A surface that mixes greasy side chains, charges and exposed backbone poses an awkward chemical problem. A binder has to cover the nonpolar parts while finding partners for any polar groups it takes away from water. Here that surface belongs to a peptidase from Weeksellaceae, possibly a single domain of it, and the binder is a nanobody. Every structure and every change in binding below is a computer prediction, with nothing measured.

Target sequence: MSTHLYIATAKKQYGKLAKGMFVEITIRNASRPPTQKEVLEAINEKYGDKTAVNGLSLSNFDIAKQ

Starting nanobody: QVQLQESGGGLVQAGGSLRLSCAASGRIPNTAILGWFRQAPGTEREFVAAIKWSDGSAYYADSVKGRFTISIDKAKNTVYLQMNSLKPEDTAVYYCAARLRYSNGRARIYWGQGTQVTVSS

Predicted structure:
């Protein structure tokens, strides 16, 4: 079974989301990049609810595979 | 390969100051973002501050704006966190982290081992 790590980094300040904030996201049993929902959920889990609000698109993040 | 070593933590009274240092071993590319994070017992790790290695542009969590200053010294391969007007709520293990971005499109995060900051009332 495969595990793939991605790093999402905020490109801009948007509400409580600080530019430069980064989070690791684990994708299990697939080699696809994380979805928007997965990125927002990972940020909010790491940094607290409403840090990444639903209005943020995936383009607000630099997403790179580790 | 980058190794990060934090220092400067300790016990300090409320209202006091501490300066944290994070020395990097290994080359830090200009695309890197370095930062400080903290974790108190029973909580999730919290973003504190980040700085672009290239130009020193700094970004802060709202909870520390005006009290903390992140800075870099490229000659010493070091990032600093000056913490002023400390509150008991700042008590945590503070971690240095570096996100490196490589030309092949990949990234890595390197973490330090952490340094304890305890602010007594």
């Amino acid at each position: 079974m495969s595990t793939h790590l991605y790093i999402a980094t905020a490109k801009k300040q948007y509400g409580k989301l600080a530019k430069g904030m980064f989070v690791e996201i684990t994708i299990r049993n697939a080699s696809r990049p994380p979805t928007q929902k997965e990125v927002l959920e990972a940020i909010n889990e790491k940094y607290g609810d409403k840090t990444a609000v639903n209005g943020l698109s995936l383009s607000n993040f630099d997403i790179a595979k580790q | 390969q980058v190794q990060l070593q934090e220092s400067g933590g300790g016990l300090v009274q409320a209202g006091g100051s501490l300066r944290l240092s994070c020395a990097a071993s290994g080359r830090i590319p200009n695309t890197a973002i370095l930062g400080w994070f903290r974790q108190a017992p029973g909580t999730e790790r919290e973003f504190v501050a980040a700085i672009k290695w290239s130009d020193g542009s700094a970004y802060y969590a709202d909870s520390v704006k005006g009290r903390f200053t992140i800075s870099i010294d490229k000659a010493k391969n070091t990032v600093y966190l000056q913490m002023n007007s400390l509150k008991p709520e700042d008590t945590a293990v503070y971690y240095c982290a570096a996100r490196l971005r490589y030309s092949n499109g990949r990234a890595r995060i390197y973490w330090g081992q952490g340094t304890q900051v305890t602010v007594s009332s």

Numbering runs sequentially along each chain. Swaps are always in the binder, and each design is compared with the reference, the best design so far. The starting nanobody, our first reference, has no reliably predicted binding mode.

The first design combines K52→L in CDR2 with R101→K and I109→V in CDR3, and it outperforms the start by a wide margin in silico. A defined interface appears. Binder L52 rests against target K19, binder K101 forms a salt bridge with target D62 and touches target A64, and binder V109 sits on target I7, F22 and E24. Pairing charge with charge and hydrocarbon with a largely nonpolar patch makes chemical sense, but no single swap can take the credit. All three carry forward into the new reference.

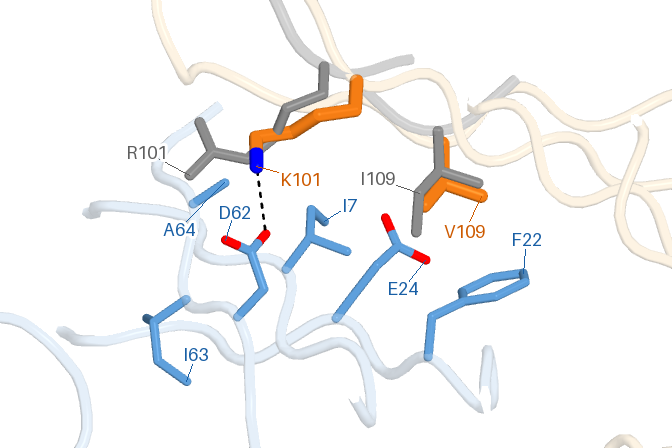
Binder I109→V and R101→K near target I7, F22, E24, D62 and A64, with old side chains in gray, new ones in orange and target residues in blue. Here and below, any dashes link polar atoms that lie close in one sampled model; only those that persist from model to model count as bonds in the text.

With K101→R, R106→W and V109→A, the design badly underperforms in silico. No convincing pose remains. Tryptophan replaces an arginine that lies along target K65 and hydrogen-bonds to the backbone of target Q66, alanine offers less surface to the nonpolar patch, and arginine reshapes the charge facing target D62. Any of these could be responsible.

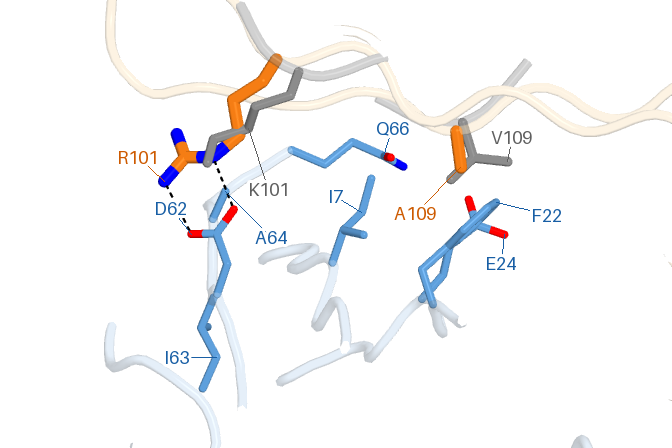
Binder V109→A and K101→R beside target I7, F22, E24, D62 and A64.

Next come I33→S in CDR1 and R99→Q and R108→Y in CDR3, which together underperform severely in silico. In the reference, binder I33 covers target G20 and F22, binder R99 lies across target I7, T9 and F22 with a hydrogen bond to T9, and binder R108 touches target Q66. The model can no longer place the nanobody, perhaps because two contacts with target F22 are disturbed at once.

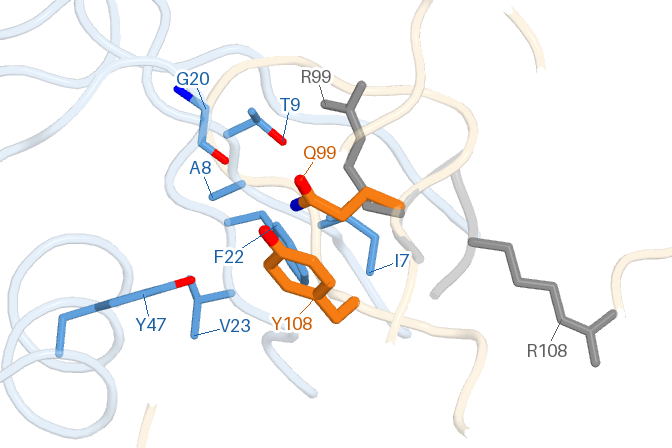
Binder R99→Q and R108→Y, overlaid on the earlier pose, near target I7, T9 and F22.

Y59→M, in CDR2, clearly outperforms the reference in silico. Tyrosine lies on target A18, G20 and M21 and hydrogen-bonds to the backbone of the latter two. Methionine keeps the packing and gives up those bonds. Elsewhere, binder F37 gains contact with target Y47 and binder F47 makes a backbone hydrogen bond with target K46, while binder L52 eases off target K19. A flexible side chain may let the framework settle more closely. This design becomes the reference.

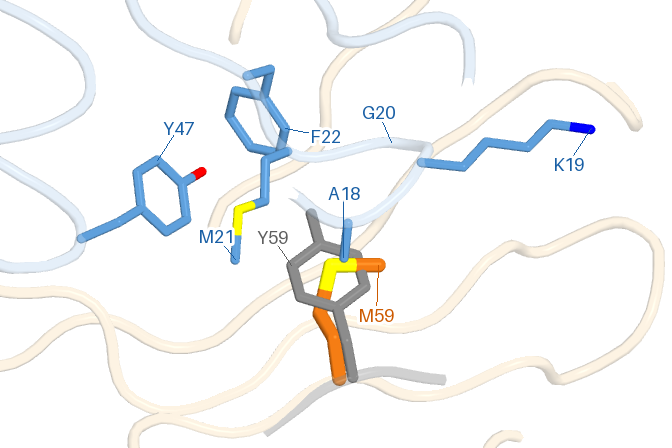
Binder Y59→M against target A18, G20 and M21.

R108→K performs on a par with the reference in silico. Lysine touches target Q66 as arginine does, so either long, positive side chain seems to serve. A salt bridge appears between the binder's D62 and target K16 without any evident net benefit, and the reference keeps R108.

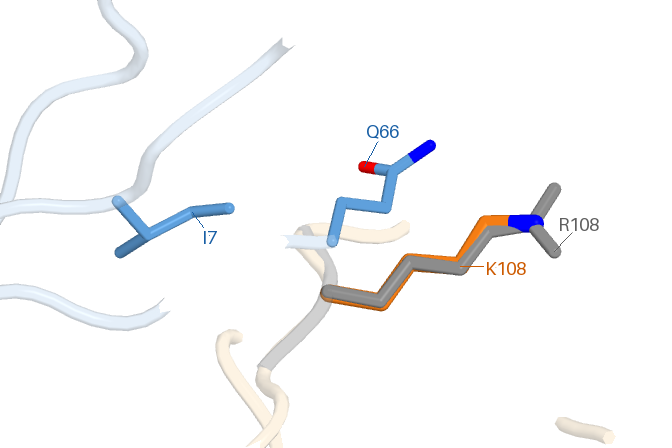
Binder R108→K near target I7 and Q66.

R99→S underperforms heavily in silico. Arginine's long stem packs against target I7 and F22, while the residue also hydrogen-bonds to target T9. Serine can form hydrogen bonds but is probably too short to do this double job, and the pose becomes uncertain.

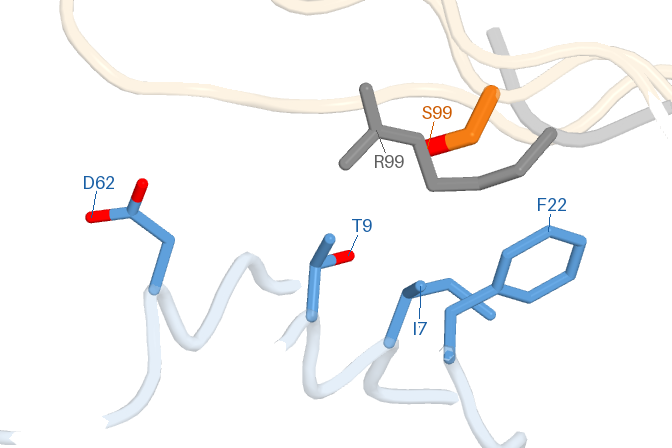
Binder R99→S facing target I7, T9 and F22.

The design carrying R106→V also falls far behind in silico, with no dependable pose. Binder R106 runs along target K65 and Q66 and hydrogen-bonds to the Q66 backbone. Short, branched valine has neither the reach nor a polar tip, which likely weakens the predicted hold on this end of the target chain.

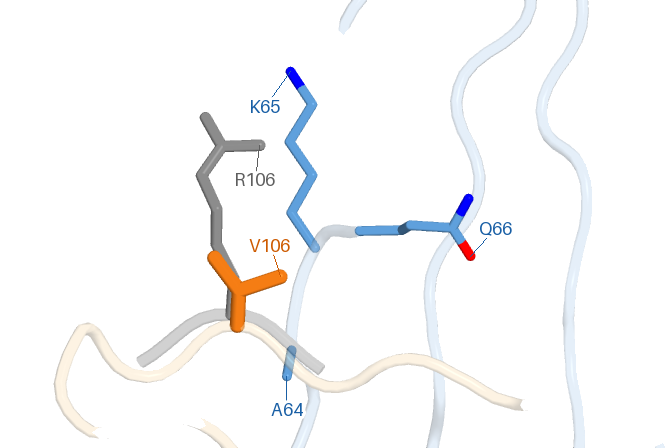
Binder R106→V, overlaid on the earlier pose, beside target A64, K65 and Q66.

Taken together, M59→F, G105→Y and R108→G greatly underperform in silico. A rigid ring replaces the methionine on target A18, G20 and M21, another ring replaces a glycine that just grazes target A64, and the side chain touching target Q66 is removed. The interface is no longer defined, and the three effects cannot be separated.

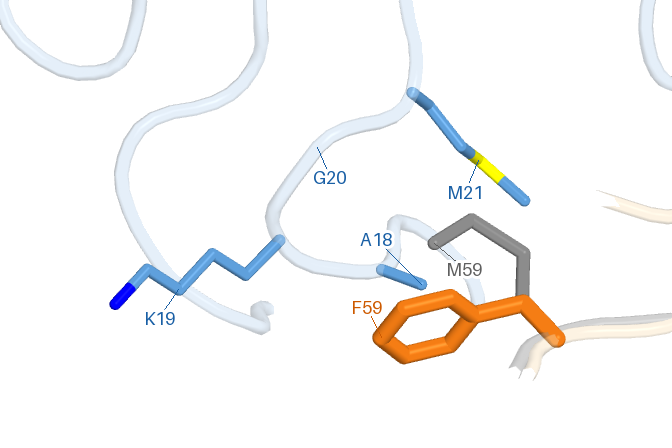
Binder M59→F, overlaid on the earlier pose, near target A18, G20 and M21.

I33→F underperforms by a large margin in silico. Both residues are hydrophobic, yet the isoleucine's contact with target G20 and F22 gives way to an unresolved pose. Shape presumably matters here, and a broad, flat ring may not fit where a compact branched chain does.

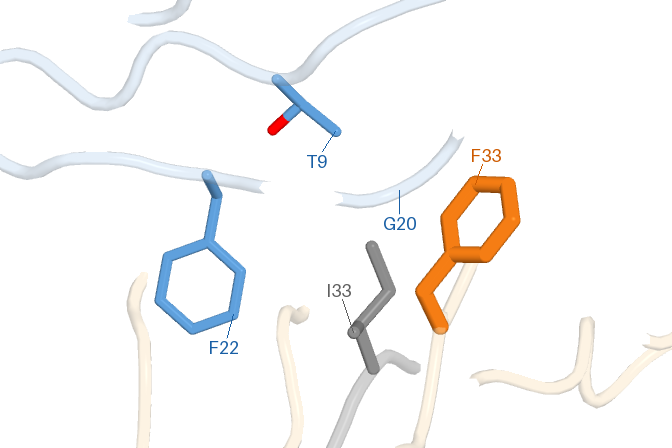
Binder I33→F near target T9, G20 and F22.

For G105→E, the in silico result is a steep drop, and no trustworthy pose is found. Binder G105 only brushes target A64, so lost contact explains little. Glycine may allow a turn in CDR3 that other residues resist, or the added negative charge may be unwelcome.

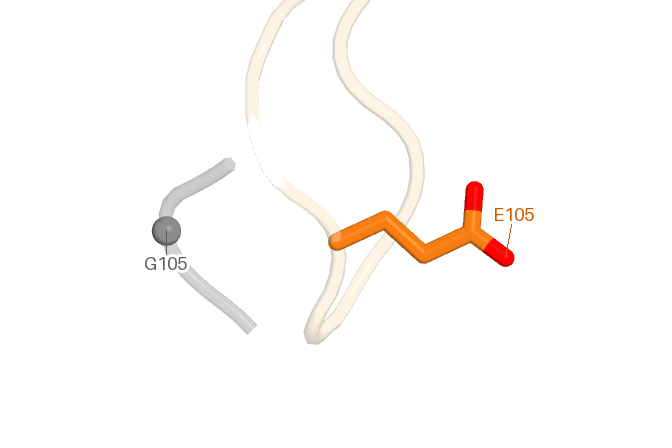
Binder G105→E, overlaid on the earlier pose, with no target residue close enough to be drawn.

A design with L52→A, R108→K and V109→G strongly underperforms in silico and loses its defined pose. Since R108→K is neutral alone, suspicion falls on the other two. Binder L52 now only skims target K19 and G20, whereas binder V109 packs on target I7, F22 and E24. Removing the valine side chain is the likelier cause, though this design does not isolate it.

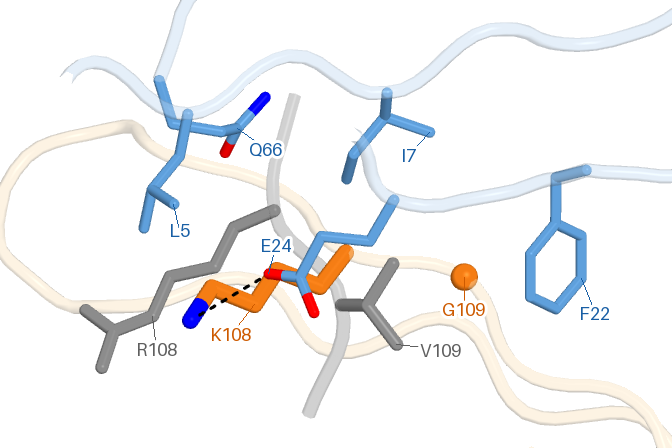
Binder V109→G and R108→K near target I7, F22, E24 and Q66.

A97→V, at the base of CDR3, underperforms sharply in silico. Alanine hardly reaches target F22, while valine packs against it, and binder L52 regains target K19. However, binder F37 loses target F22, binder F47 loses its backbone bond to target K46, and binder W111 loses a hydrogen bond to target E24. The extra bulk appears to act as a wedge, making a local contact at the expense of the surrounding ones.

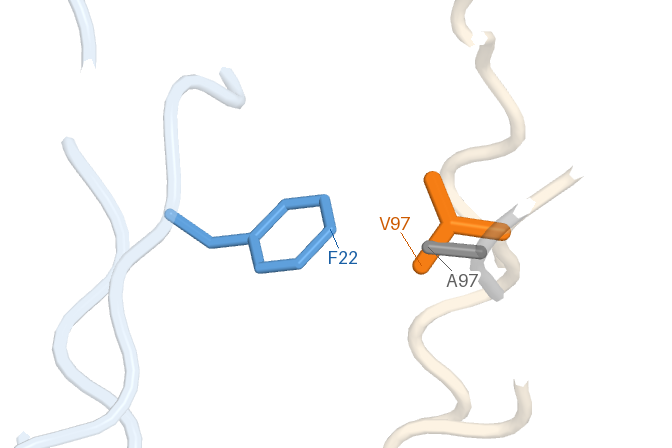
Binder A97→V next to target F22.

With R99→N, the design lands well below the reference in silico and cannot be placed with confidence. Asparagine is polar but short and uncharged. It probably cannot lie across target I7 and F22 and also reach target T9.

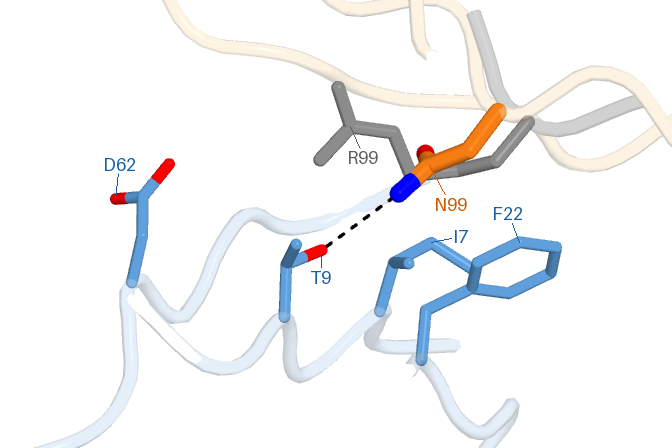
Binder R99→N facing target I7, T9 and F22.

R99→F likewise underperforms drastically in silico, leaving no clear binding mode. A ring might be expected to suit target I7 and F22, but it cannot hydrogen-bond to target T9. Set beside serine and asparagine, this suggests that neither polarity nor greasy bulk is enough. Arginine supplies length, a polar tip and positive charge together.

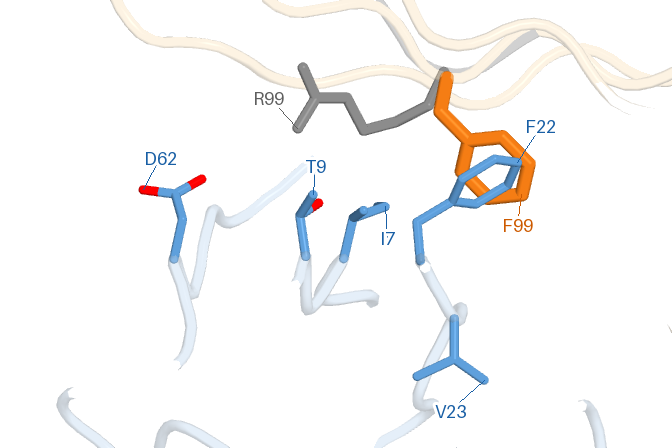
Binder R99→F, overlaid on the earlier pose, near target I7, T9 and F22.

In silico, R106→Y markedly underperforms. Tyrosine is large and can donate a hydrogen bond, yet the modelled grip on target K65 and Q66 dissolves along with the pose. As with valine, the missing features may be arginine's flexible reach and its charge.

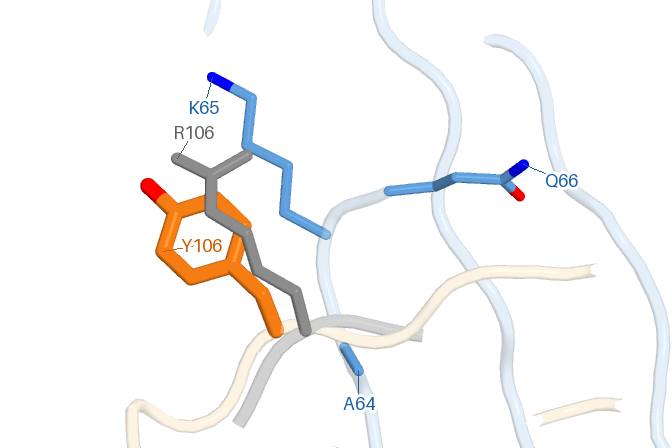
Binder R106→Y beside target A64, K65 and Q66.

Combining I33→M, M59→Y and K101→R gives a design that trails far behind in silico. The swaps alter the packing on target G20 and F22, the cover over target A18 and M21, and the salt bridge to target D62. An earlier reference holds its pose with Y59, so that reversal alone is unlikely to explain why this one has none. Binder M33 and R101 both remain suspects.

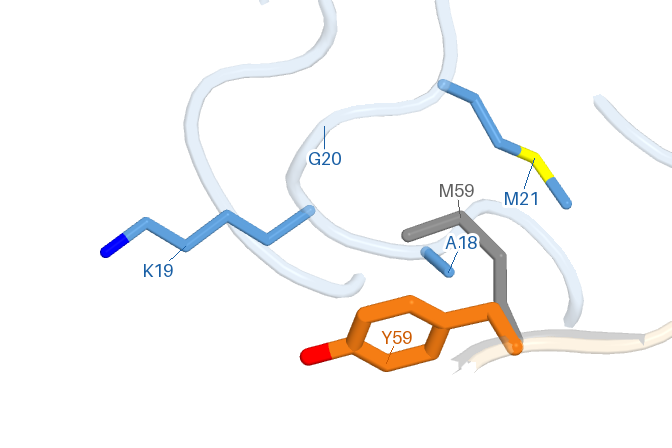
Binder M59→Y, overlaid on the earlier pose, near target A18, G20 and M21.

The trio I33→E, R106→Y and R108→H underperforms substantially in silico, again without a settled pose. Glutamate puts a charge where isoleucine covers target F22, and both arginines contacting target Q66 are gone. R106→Y is very damaging even alone, so we learn little about the other two swaps.

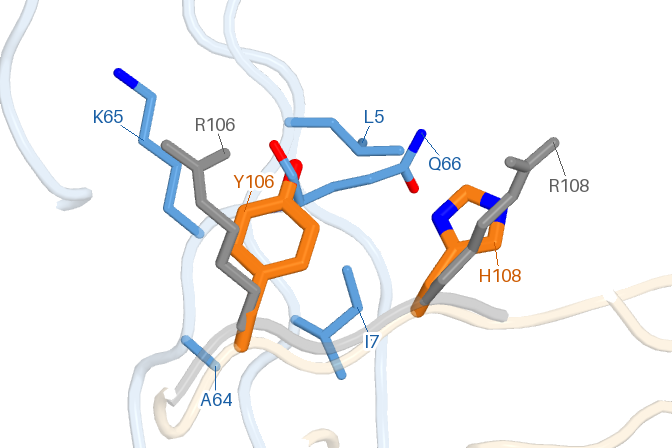
Binder R106→Y and R108→H, overlaid on the earlier pose, near target I7, K65 and Q66.

A107→N, in CDR3, leaves the design far short of the reference in silico. Binder A107 packs on target I7 and pairs its backbone with that of target K65. Such pairing demands a close approach, which a larger, polar side chain may obstruct. No firm pose survives.

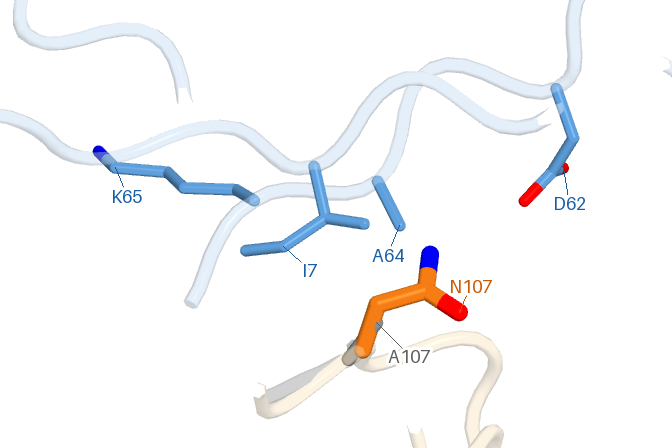
Binder A107→N, overlaid on the earlier pose, near target I7, A64 and K65.

P29→S, in CDR1, plainly outperforms the reference in silico. Neither proline nor serine makes a lasting contact with the target, so the contacts do not explain the gain. Releasing proline's backbone constraint might help the loop settle, but that is conjecture. The swap is kept.

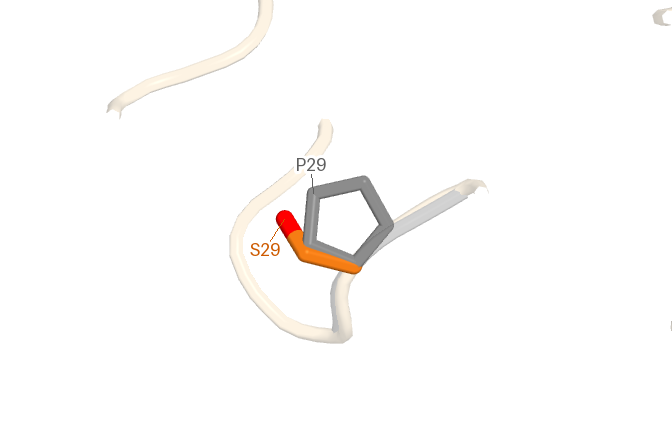
Binder P29→S, with no target residue near enough to be shown.

This design is the best overall. It carries P29→S, K52→L, Y59→M, R101→K and I109→V, has a confidently predicted interface, and far outperforms the start in silico.

Final nanobody: QVQLQESGGGLVQAGGSLRLSCAASGRISNTAILGWFRQAPGTEREFVAAILWSDGSAMYADSVKGRFTISIDKAKNTVYLQMNSLKPEDTAVYYCAARLKYSNGRARVYWGQGTQVTVSS

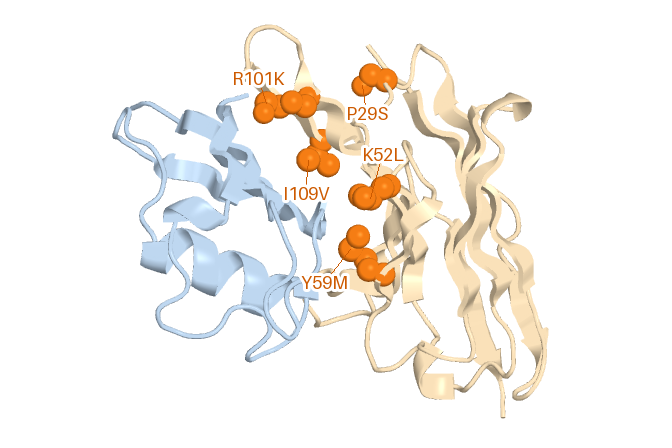
The final complex, with the target in pale blue, the binder in pale orange and side chains that differ from the start as orange spheres.

What, then, does this target want? The predictions favor close, well-fitted cover of target I7 and F22, supplied by compact binder I33, A107 and V109, framework F37 and the stem of R99. They favor flexible methionine over tyrosine at binder position 59, against target A18, G20 and M21, and serine over proline at binder position 29.

Around that core, the predictions favor long, positive side chains on the binder: R99 reaching target T9, K101 pairing with target D62, R106 along target K65 and Q66, and arginine or lysine at 108. The support is strongest for R99 and R106, since K101 and V109 are only ever changed alongside other residues. Hydrogen bonds from binder A107 to target K65, binder F47 to target K46 and binder W111 to target E24 complete the modelled fit. Binder E44 remains near the like-charged target E45, a possible liability that no swap tests.

The changes to avoid, by these predictions, are short or aromatic replacements for binder R99 and R106, a ring at binder position 33, and the larger side chains tried in place of binder A97, G105 and A107.